# Designing a nanobody against a bacterial four helix bundle protein

Target sequence: MKTERKNINRGFKRLNVWKDSVLLYILAYKIFGKFPFELKKIAANNIDAAHSISRNIAEGYCRRSLKEYLNHLNIALGSCGEFHSCYESCMQAEQISEEEYEELDVLHYKVENQLLKLIESLQRKQKGGQWKNTFPVE

Starting nanobody (the binder), numbered sequentially along the chain: QVQLAESGGGLVQPGGSLRLSCSASGGNLVFLEMGWYRQAPGKQRELVASIHMIVGPFTNYADSVKGRFTISRDNVEKRVYLEMNNLKPEDTAVYYCNAERKDADYWGQGTQVTVSS

Folding the sequences together gives this model.
């Protein structure tokens, strides 16, 4: 017989934007992880920028108030912009193929739009007073 | 411009099987996701199955087809397949191939699947 426990802070794993941002990180690791030694610093920076998207989504989800959640989602949106600049620059420098660029861009476009829609949805809840904080706010 | 072509539809008896195929040509063929939708007469178009095209072969299925239908992909040929087993009369519909790119969805013309005695 099994007794289940639930941890509401693990709910970020059900967010589509988080799931797709992890896929974007996996793709970034696959593409930039193959960079030669002389580009290893660029590769690490690019992979970190992609990873920062999912990290900030999860961090914001685990914060105690909607205001803090929205603040961290805005940081994640900034990381989307940074990562876009990273792979755009790599394409223009001919460091990735056109197909690799398109794979990154198609998936990045999805993640960015999902993040914008999540932010918009939460902003409507903030305006309507429909948010219930997980714990007492600071 | 991207064009999607379905094949493999037809008439089959209950309990039978069909394999649908969708091929993509023209335009930019880097898709985020491809899949199958169906529309029965008088009903809304509904998702049947989808598969990610870029990262892993992650799949999603409508509850009504889980365990009976299997979606798969060929990324080299830009094709997706739907293996439909243990077909039921309620599976009767026009089946549409769909491909999601970043700014647009593409649709095939549809292929009729009829499950009837």

All structures and outcomes here come from computational prediction rather than measurement, so real binding may differ.

## Design 1

Q: What does Asn28→Lys do in the binder's CDR1?

A: It gives a predicted gain. Asn28 only grazes the target's Glu102, whereas lysine lies against it and forms a salt bridge. The longer, positively charged side chain probably suits this acidic spot. Lys28 is carried forward.

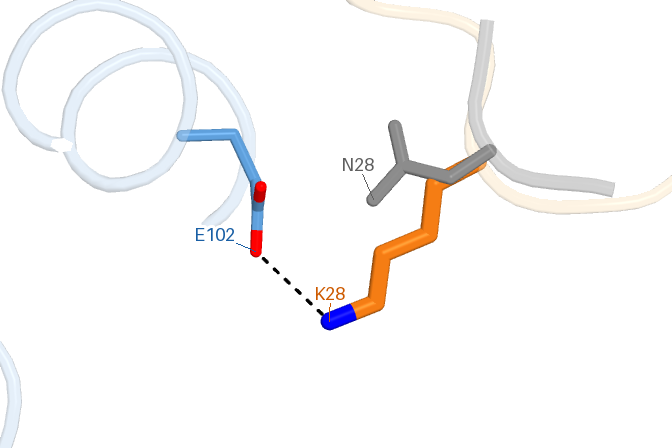
Asn28→Lys beside the target's Glu102, with the old side chain gray, the new one orange and target residues blue. Only one of the repeated predictions is pictured each time, with dashes for its possible hydrogen bonds; the text goes by what most predictions agree on, which may be fewer bonds.

## Design 2

Q: How does the binder fare with Phe58→Met + Glu100→His, in CDR2 and CDR3 respectively?

A: Predicted affinity is higher. Methionine keeps the nonpolar contact that phenylalanine makes with the target's Leu23. His100 gives up the salt bridge from Glu100 to the target's Lys110 and finds no lasting partner. The contacts do not explain the gain, and neither swap can be credited alone. Both are kept.

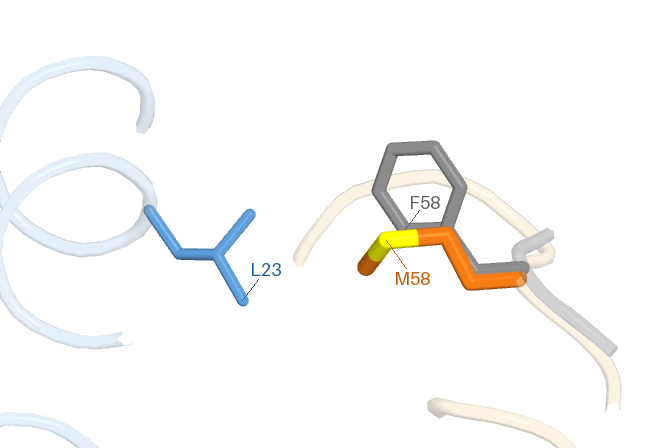
Phe58→Met next to the target's Leu23.

## Design 3

Q: What follows from Lys28→Phe + Phe31→Leu in CDR1, together with Ile54→Asn in CDR2?

A: The calculation strongly disfavors this design, and gives it no reliable pose. Phenylalanine cannot supply Lys28's salt bridge to the target's Glu102. Asparagine puts a polar group where Ile54 rests on the target's Leu27, Glu103 and Val106. Either could be costly, and although Phe31 only brushes the target's Val106, its swap cannot be cleared. Design 2 remains the best design so far.

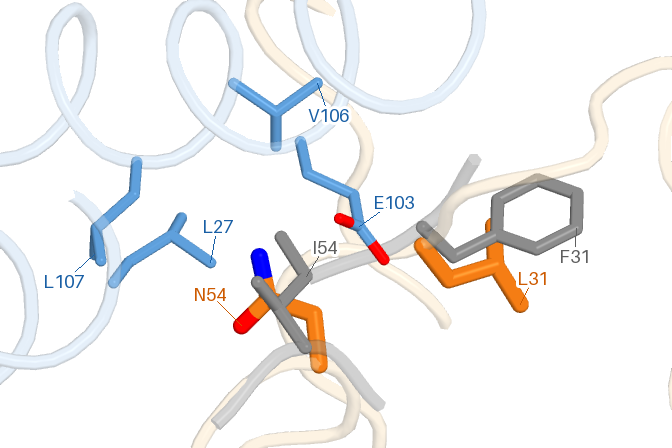
Ile54→Asn and Phe31→Leu near the target's Leu27, Glu103, Val106 and Leu107.

## Design 4

Q: What if two CDR1 neighbors trade side chains, as Phe31→Leu + Leu32→Phe?

A: A much weaker binder is expected, with no dependable placement on the target. In the best design so far, Leu32 sits against the target's Val106 and Lys110, while Phe31 hardly reaches the surface. A rigid ring may crowd position 32, or Phe31 may be needed to shape the loop. Neither swap is kept.

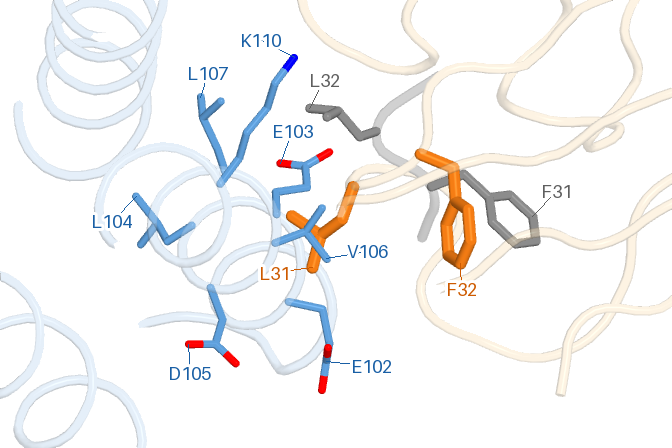
Leu32→Phe and Phe31→Leu, overlaid on the earlier design's pose, near the target's Val106, Leu107 and Lys110.

## Design 5

Q: What is the effect of Arg101→Phe in CDR3?

A: The result is a large predicted loss. Arg101 forms a salt bridge with the target's Glu102 and leans on its Val106, and phenylalanine keeps only the Val106 contact. Elsewhere, the binder's Lys28 loses its own bridge to Glu102, and the binder's Lys102 no longer packs against the target's Asp105. Arginine's charge seems to help seat the nanobody on these acidic residues, so it stays.

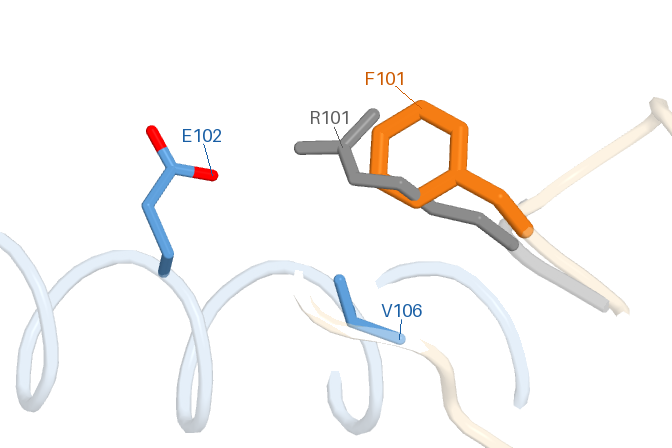
Arg101→Phe beside the target's Glu102 and Val106.

## Design 6

Q: How does Val55→Ser + Asp103→Val, spanning CDR2 and CDR3, compare with the best design so far?

A: Predicted affinity is far lower, and the complex cannot be modelled with confidence. Val55 covers a nonpolar patch made by the target's Leu23, Ile26 and Leu27, a poor setting for a small, polar serine. The binder's Asp103 rests on the target's Tyr109 and makes a hydrogen bond to it, which a valine side chain cannot do. Either mismatch could account for the loss, and both swaps are dropped.

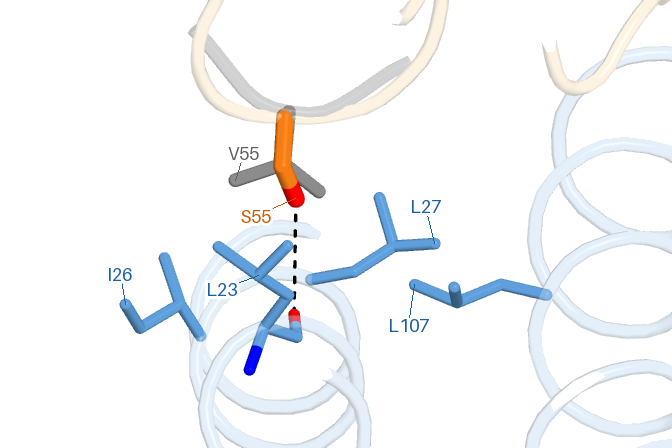
Val55→Ser near the target's Leu23, Ile26, Leu27 and Leu107.

## Design 7

Q: What happens with Lys102→Tyr in the binder's CDR3?

A: Predicted affinity is about the same. Lysine lies along the target's Asp105, Val106 and Tyr109, with a salt bridge to Asp105. Tyrosine covers the same residues and makes a hydrogen bond to Asp105, which plausibly stands in for the bridge. Meanwhile, the binder's Leu32 picks up the target's Leu107, and Arg101 leaves the target's Val106. Design 2 remains the best design so far.

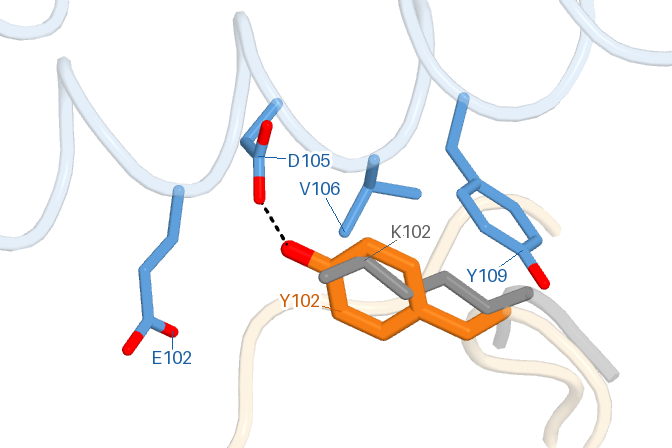
Lys102→Tyr among the target's Glu102, Asp105, Val106 and Tyr109.

## Design 8

Q: What comes of Val30→Ser + Leu32→Thr in CDR1, with Lys102→His in CDR3?

A: This combination is heavily disfavored by the calculation. Val30 lies against the target's Glu102 and Glu103, while serine keeps only Glu102, adding a backbone hydrogen bond. Thr32 still meets the target's Val106 and Lys110, though with less nonpolar surface than leucine. His102 retains the target's Val106 and Tyr109 but loses Asp105.

The binder's Lys28 and Lys78 also lose salt bridges to the target's Glu102 and Glu99 respectively, and Ile54 comes off the target's Val106. A new bridge from the binder's Glu33 to the target's Lys110 apparently cannot offset so widespread a loosening. None of the swaps is kept.

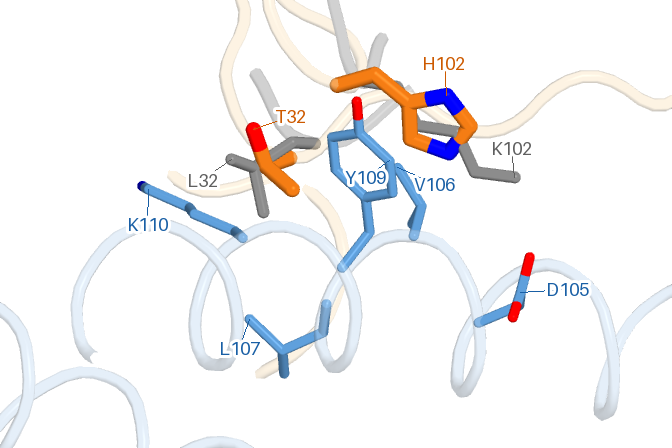
Lys102→His and Leu32→Thr near the target's Asp105, Val106, Tyr109 and Lys110.

## Design 9

Q: How do Val30→Leu + Phe31→Val in CDR1 and Lys102→Arg in CDR3 work together?

A: They bring a steep predicted loss and leave the pose uncertain. Leucine is bulkier than the valine that fits against the target's Glu102 and Glu103. Arginine keeps lysine's charge but presents a broader tip to the target's Asp105. Phe31 has been replaced in Designs 3 and 4 as well, which hints at a role in supporting the loop, though it never changes alone. The swaps are discarded.

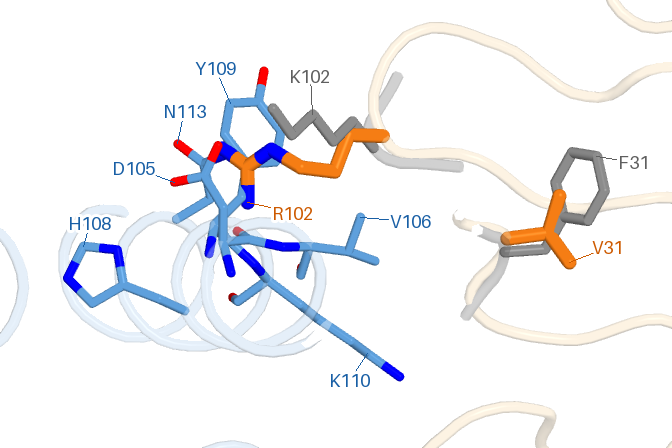
Lys102→Arg and Phe31→Val, overlaid on the earlier design's pose, near the target's Asp105, Val106, Tyr109 and Lys110.

## Design 10

Q: What does the calculation make of Val30→His in CDR1 + Lys102→Leu in CDR3?

A: It predicts a far weaker binder and finds no trustworthy pose. Leucine can neither pair with the target's Asp105, as lysine does, nor offer it tyrosine's hydrogen bond. Histidine brings a polar ring to the spot where compact Val30 meets the target's Glu102 and Glu103. Either could be responsible, and Design 2 stands.

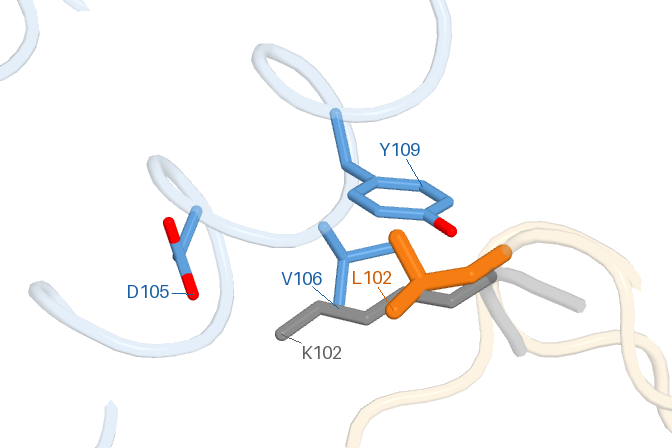
Lys102→Leu, overlaid on the earlier design's pose, beside the target's Asp105, Val106 and Tyr109.

## Design 11

Q: What is the outcome of His52→Tyr + Ile54→Val + Met58→Val, all in CDR2?

A: The calculation favors this design. His52 scarcely reaches the target's Leu23, whereas tyrosine packs against Leu23 and Asp20 and makes hydrogen bonds to the target's Asp20 and Lys110. Val54 gives up the target's Leu27 but holds Glu103 and Val106, and Val58 stays on Leu23. Elsewhere, the binder's Leu32 gains the target's Leu107, while Lys28 loses its bridge to the target's Glu102.

Tyrosine's longer reach and its hydroxyl, which can both donate and accept hydrogen bonds, offer a plausible explanation, but no swap is isolated. All three are carried forward in the new best design so far.

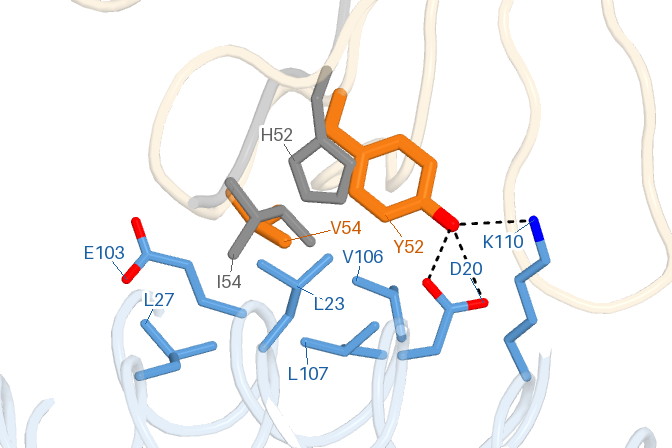
Ile54→Val and His52→Tyr near the target's Asp20, Leu23, Leu27, Glu103, Val106 and Lys110.

## Design 12

Q: What does Lys102→Trp do in the binder's CDR3?

A: Predicted affinity falls sharply, and no convincing pose emerges. Lys102 spans the target's Asp105, Val106 and Tyr109 and pairs with Asp105. Since tyrosine is tolerated in Design 7, neither an aromatic ring nor the missing charge seems a sufficient cause. Tryptophan may be too wide, or unable to aim its NH at Asp105. Lysine stays.

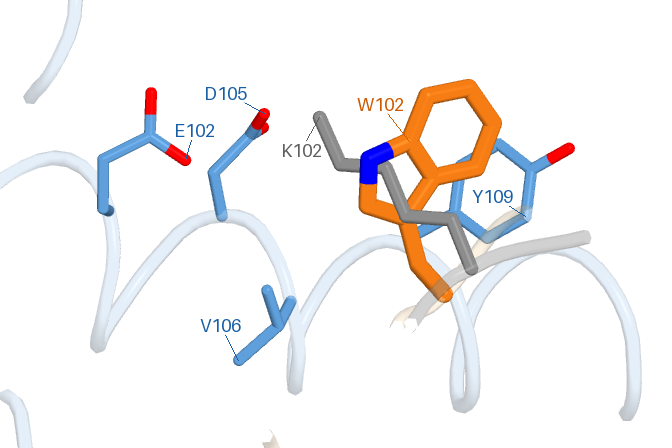
Lys102→Trp, overlaid on the earlier design's pose, among the target's Glu102, Asp105, Val106 and Tyr109.

## Design 13

Q: Where does Leu32→Gln in CDR1, with Tyr52→Ala + Val54→His in CDR2, leave the binder?

A: It is expected to be much weaker, and its position on the target is unresolved. Leu32 and Val54 both rest on the target's Val106, with Leu32 also on Leu107, and polar replacements probably suit that surface poorly. Alanine removes the ring and hydroxyl through which Tyr52 engages the target's Asp20, Leu23 and Lys110. The loss cannot be divided among the swaps, and Design 11 stands.

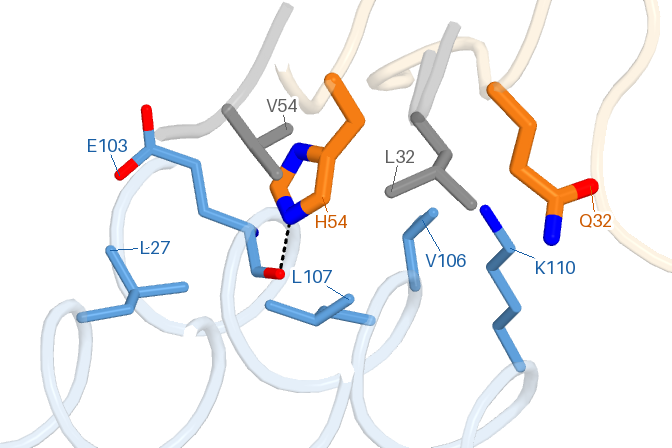
Val54→His and Leu32→Gln near the target's Leu27, Glu103, Val106, Leu107 and Lys110.

## Design 14

Q: What is the effect of Val55→Phe in CDR2?

A: There is a large predicted loss. In the best design so far, Val55 touches the target's Leu23, and phenylalanine extends that contact to Ile26 and Lys30. Over in CDR3, however, the binder's Lys102 stops packing on the target's Asp105 and Val106. The bulky ring may shift the whole nanobody, adding local contact at the expense of the overall fit. Valine is retained.

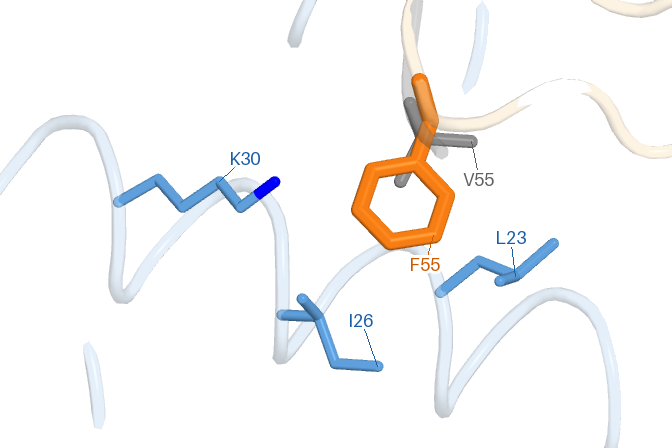
Val55→Phe beside the target's Leu23, Ile26 and Lys30.

## Design 15

Q: How does the binder respond to Val30→Ile in CDR1, with Lys102→Tyr + Ala104→Thr in CDR3?

A: The calculation shows no clear gain or loss. Isoleucine, branched like valine, keeps the contacts with the target's Glu102 and Glu103. Tyr102 again trades the salt bridge to the target's Asp105 for a hydrogen bond, and Arg101 again leaves the target's Val106. Neither alanine nor threonine at binder position 104 engages the target consistently. Design 11 remains the best design so far.

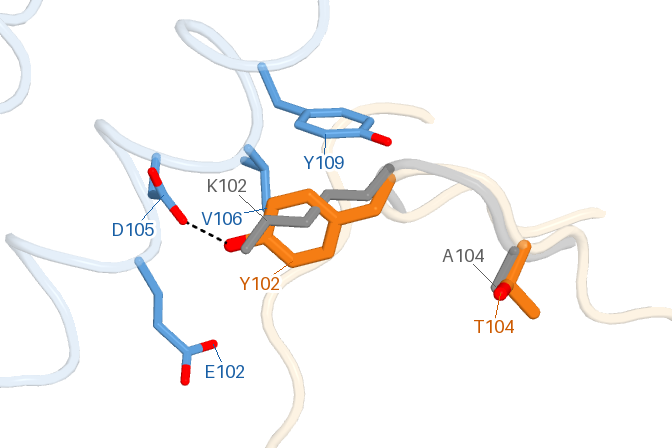
Lys102→Tyr and Ala104→Thr near the target's Glu102, Asp105, Val106 and Tyr109.

## Design 16

Q: What results from His100→Glu + Lys102→Tyr, both in CDR3?

A: Predicted affinity is much lower. Like histidine, Glu100 has no lasting target contact, so its original bridge to the target's Lys110 does not return. The binder's Glu33 pairs with Lys110 instead. Tyr102 keeps lysine's packing partners and makes hydrogen bonds to the target's Glu102 and Asp105, but the binder's Val54 and Arg101 both lose the target's Val106.

Because Tyr102 is tolerated in Designs 7 and 15, suspicion falls on Glu100. Its negative charge may disturb the loop or be unwelcome near a largely acidic helix. Neither swap is kept.

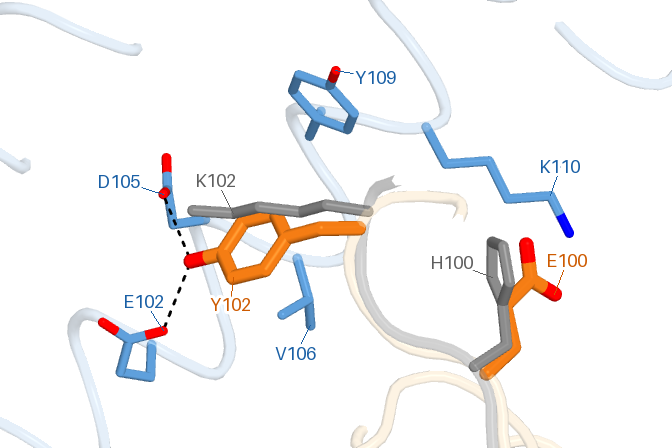
Lys102→Tyr and His100→Glu near the target's Glu102, Asp105, Val106, Tyr109 and Lys110.

## Design 17

Q: What about Val30→Ile in CDR1 together with His100→Glu + Lys102→Tyr in CDR3?

A: This design is strongly disfavored by the calculation and has no well-defined pose. Design 15 accommodates both Ile30, against the target's Glu102 and Glu103, and Tyr102, against the target's Asp105. Glu100 is therefore again the likeliest cause, even though the histidine it replaces makes no steady contact. Design 11 stands.

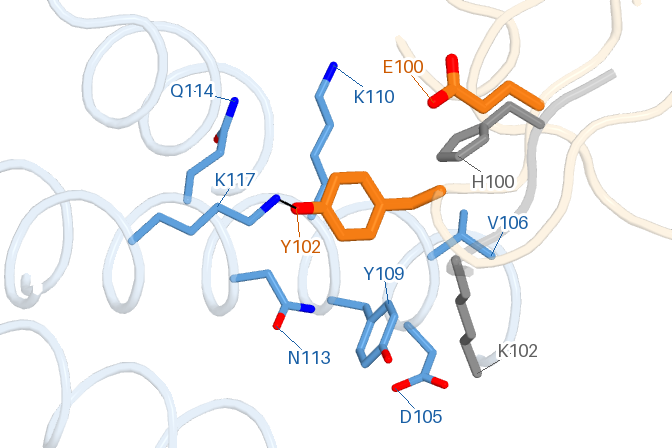
Lys102→Tyr and His100→Glu near the target's Asp105, Val106, Tyr109 and Lys110.

## Design 18

Q: What does Lys102→Tyr do on its own, now that the binder carries Design 11's CDR2?

A: Predicted affinity is essentially unchanged. Tyrosine covers the target's Asp105, Val106 and Tyr109, with a hydrogen bond replacing the salt bridge to Asp105. The binder's Glu33 gains a bridge to the target's Lys110, and Arg101 loses the target's Val106. Design 16 differs only by Glu100, which ties its large predicted loss to that swap, at least alongside Tyr102. Lysine is retained.

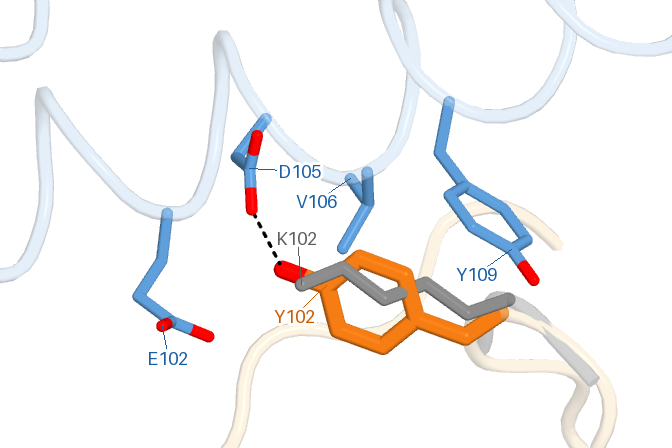
Lys102→Tyr beside the target's Glu102, Asp105, Val106 and Tyr109.

## The resulting nanobody

Design 11 is the best overall, with a confidently modelled interface and far higher predicted affinity than the start. Its net swaps are Asn28→Lys + His52→Tyr + Ile54→Val + Phe58→Val + Glu100→His.

Final sequence: QVQLAESGGGLVQPGGSLRLSCSASGGKLVFLEMGWYRQAPGKQRELVASIYMVVGPVTNYADSVKGRFTISRDNVEKRVYLEMNNLKPEDTAVYYCNAHRKDADYWGQGTQVTVSS

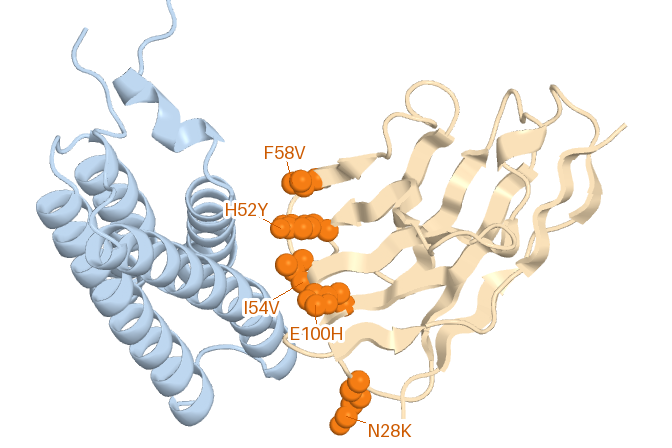
The whole final complex, with the target pale blue, the binder pale orange and the side chains that differ from the start shown as orange spheres.

## What this target wants from a binder

The predictions favor modestly sized nonpolar side chains on the target's helices: binder Leu32 and Val54 around the target's Val106, Val55 and Val58 on its Leu23, and valine or isoleucine at binder position 30 against its Glu102 and Glu103.

Around these, they favor well-placed polar partners. The binder's Arg101 pairs with the target's Glu102, and lysine or tyrosine at binder position 102 reaches the target's Asp105. The binder's Asp103 makes a hydrogen bond to the target's Tyr109, and Tyr52, favored as part of a group, links the target's Asp20 and Lys110. Lys28 gives an early predicted gain, although its salt bridge is absent from the final model.

The predictions disfavor phenylalanine at binder position 55 or 101, tryptophan at 102, and glutamate at 100 alongside Tyr102. Polar residues at 32, 54 or 55 and replacements for Phe31 also appear only in strongly disfavored designs, but always with other swaps, so those cautions are less certain.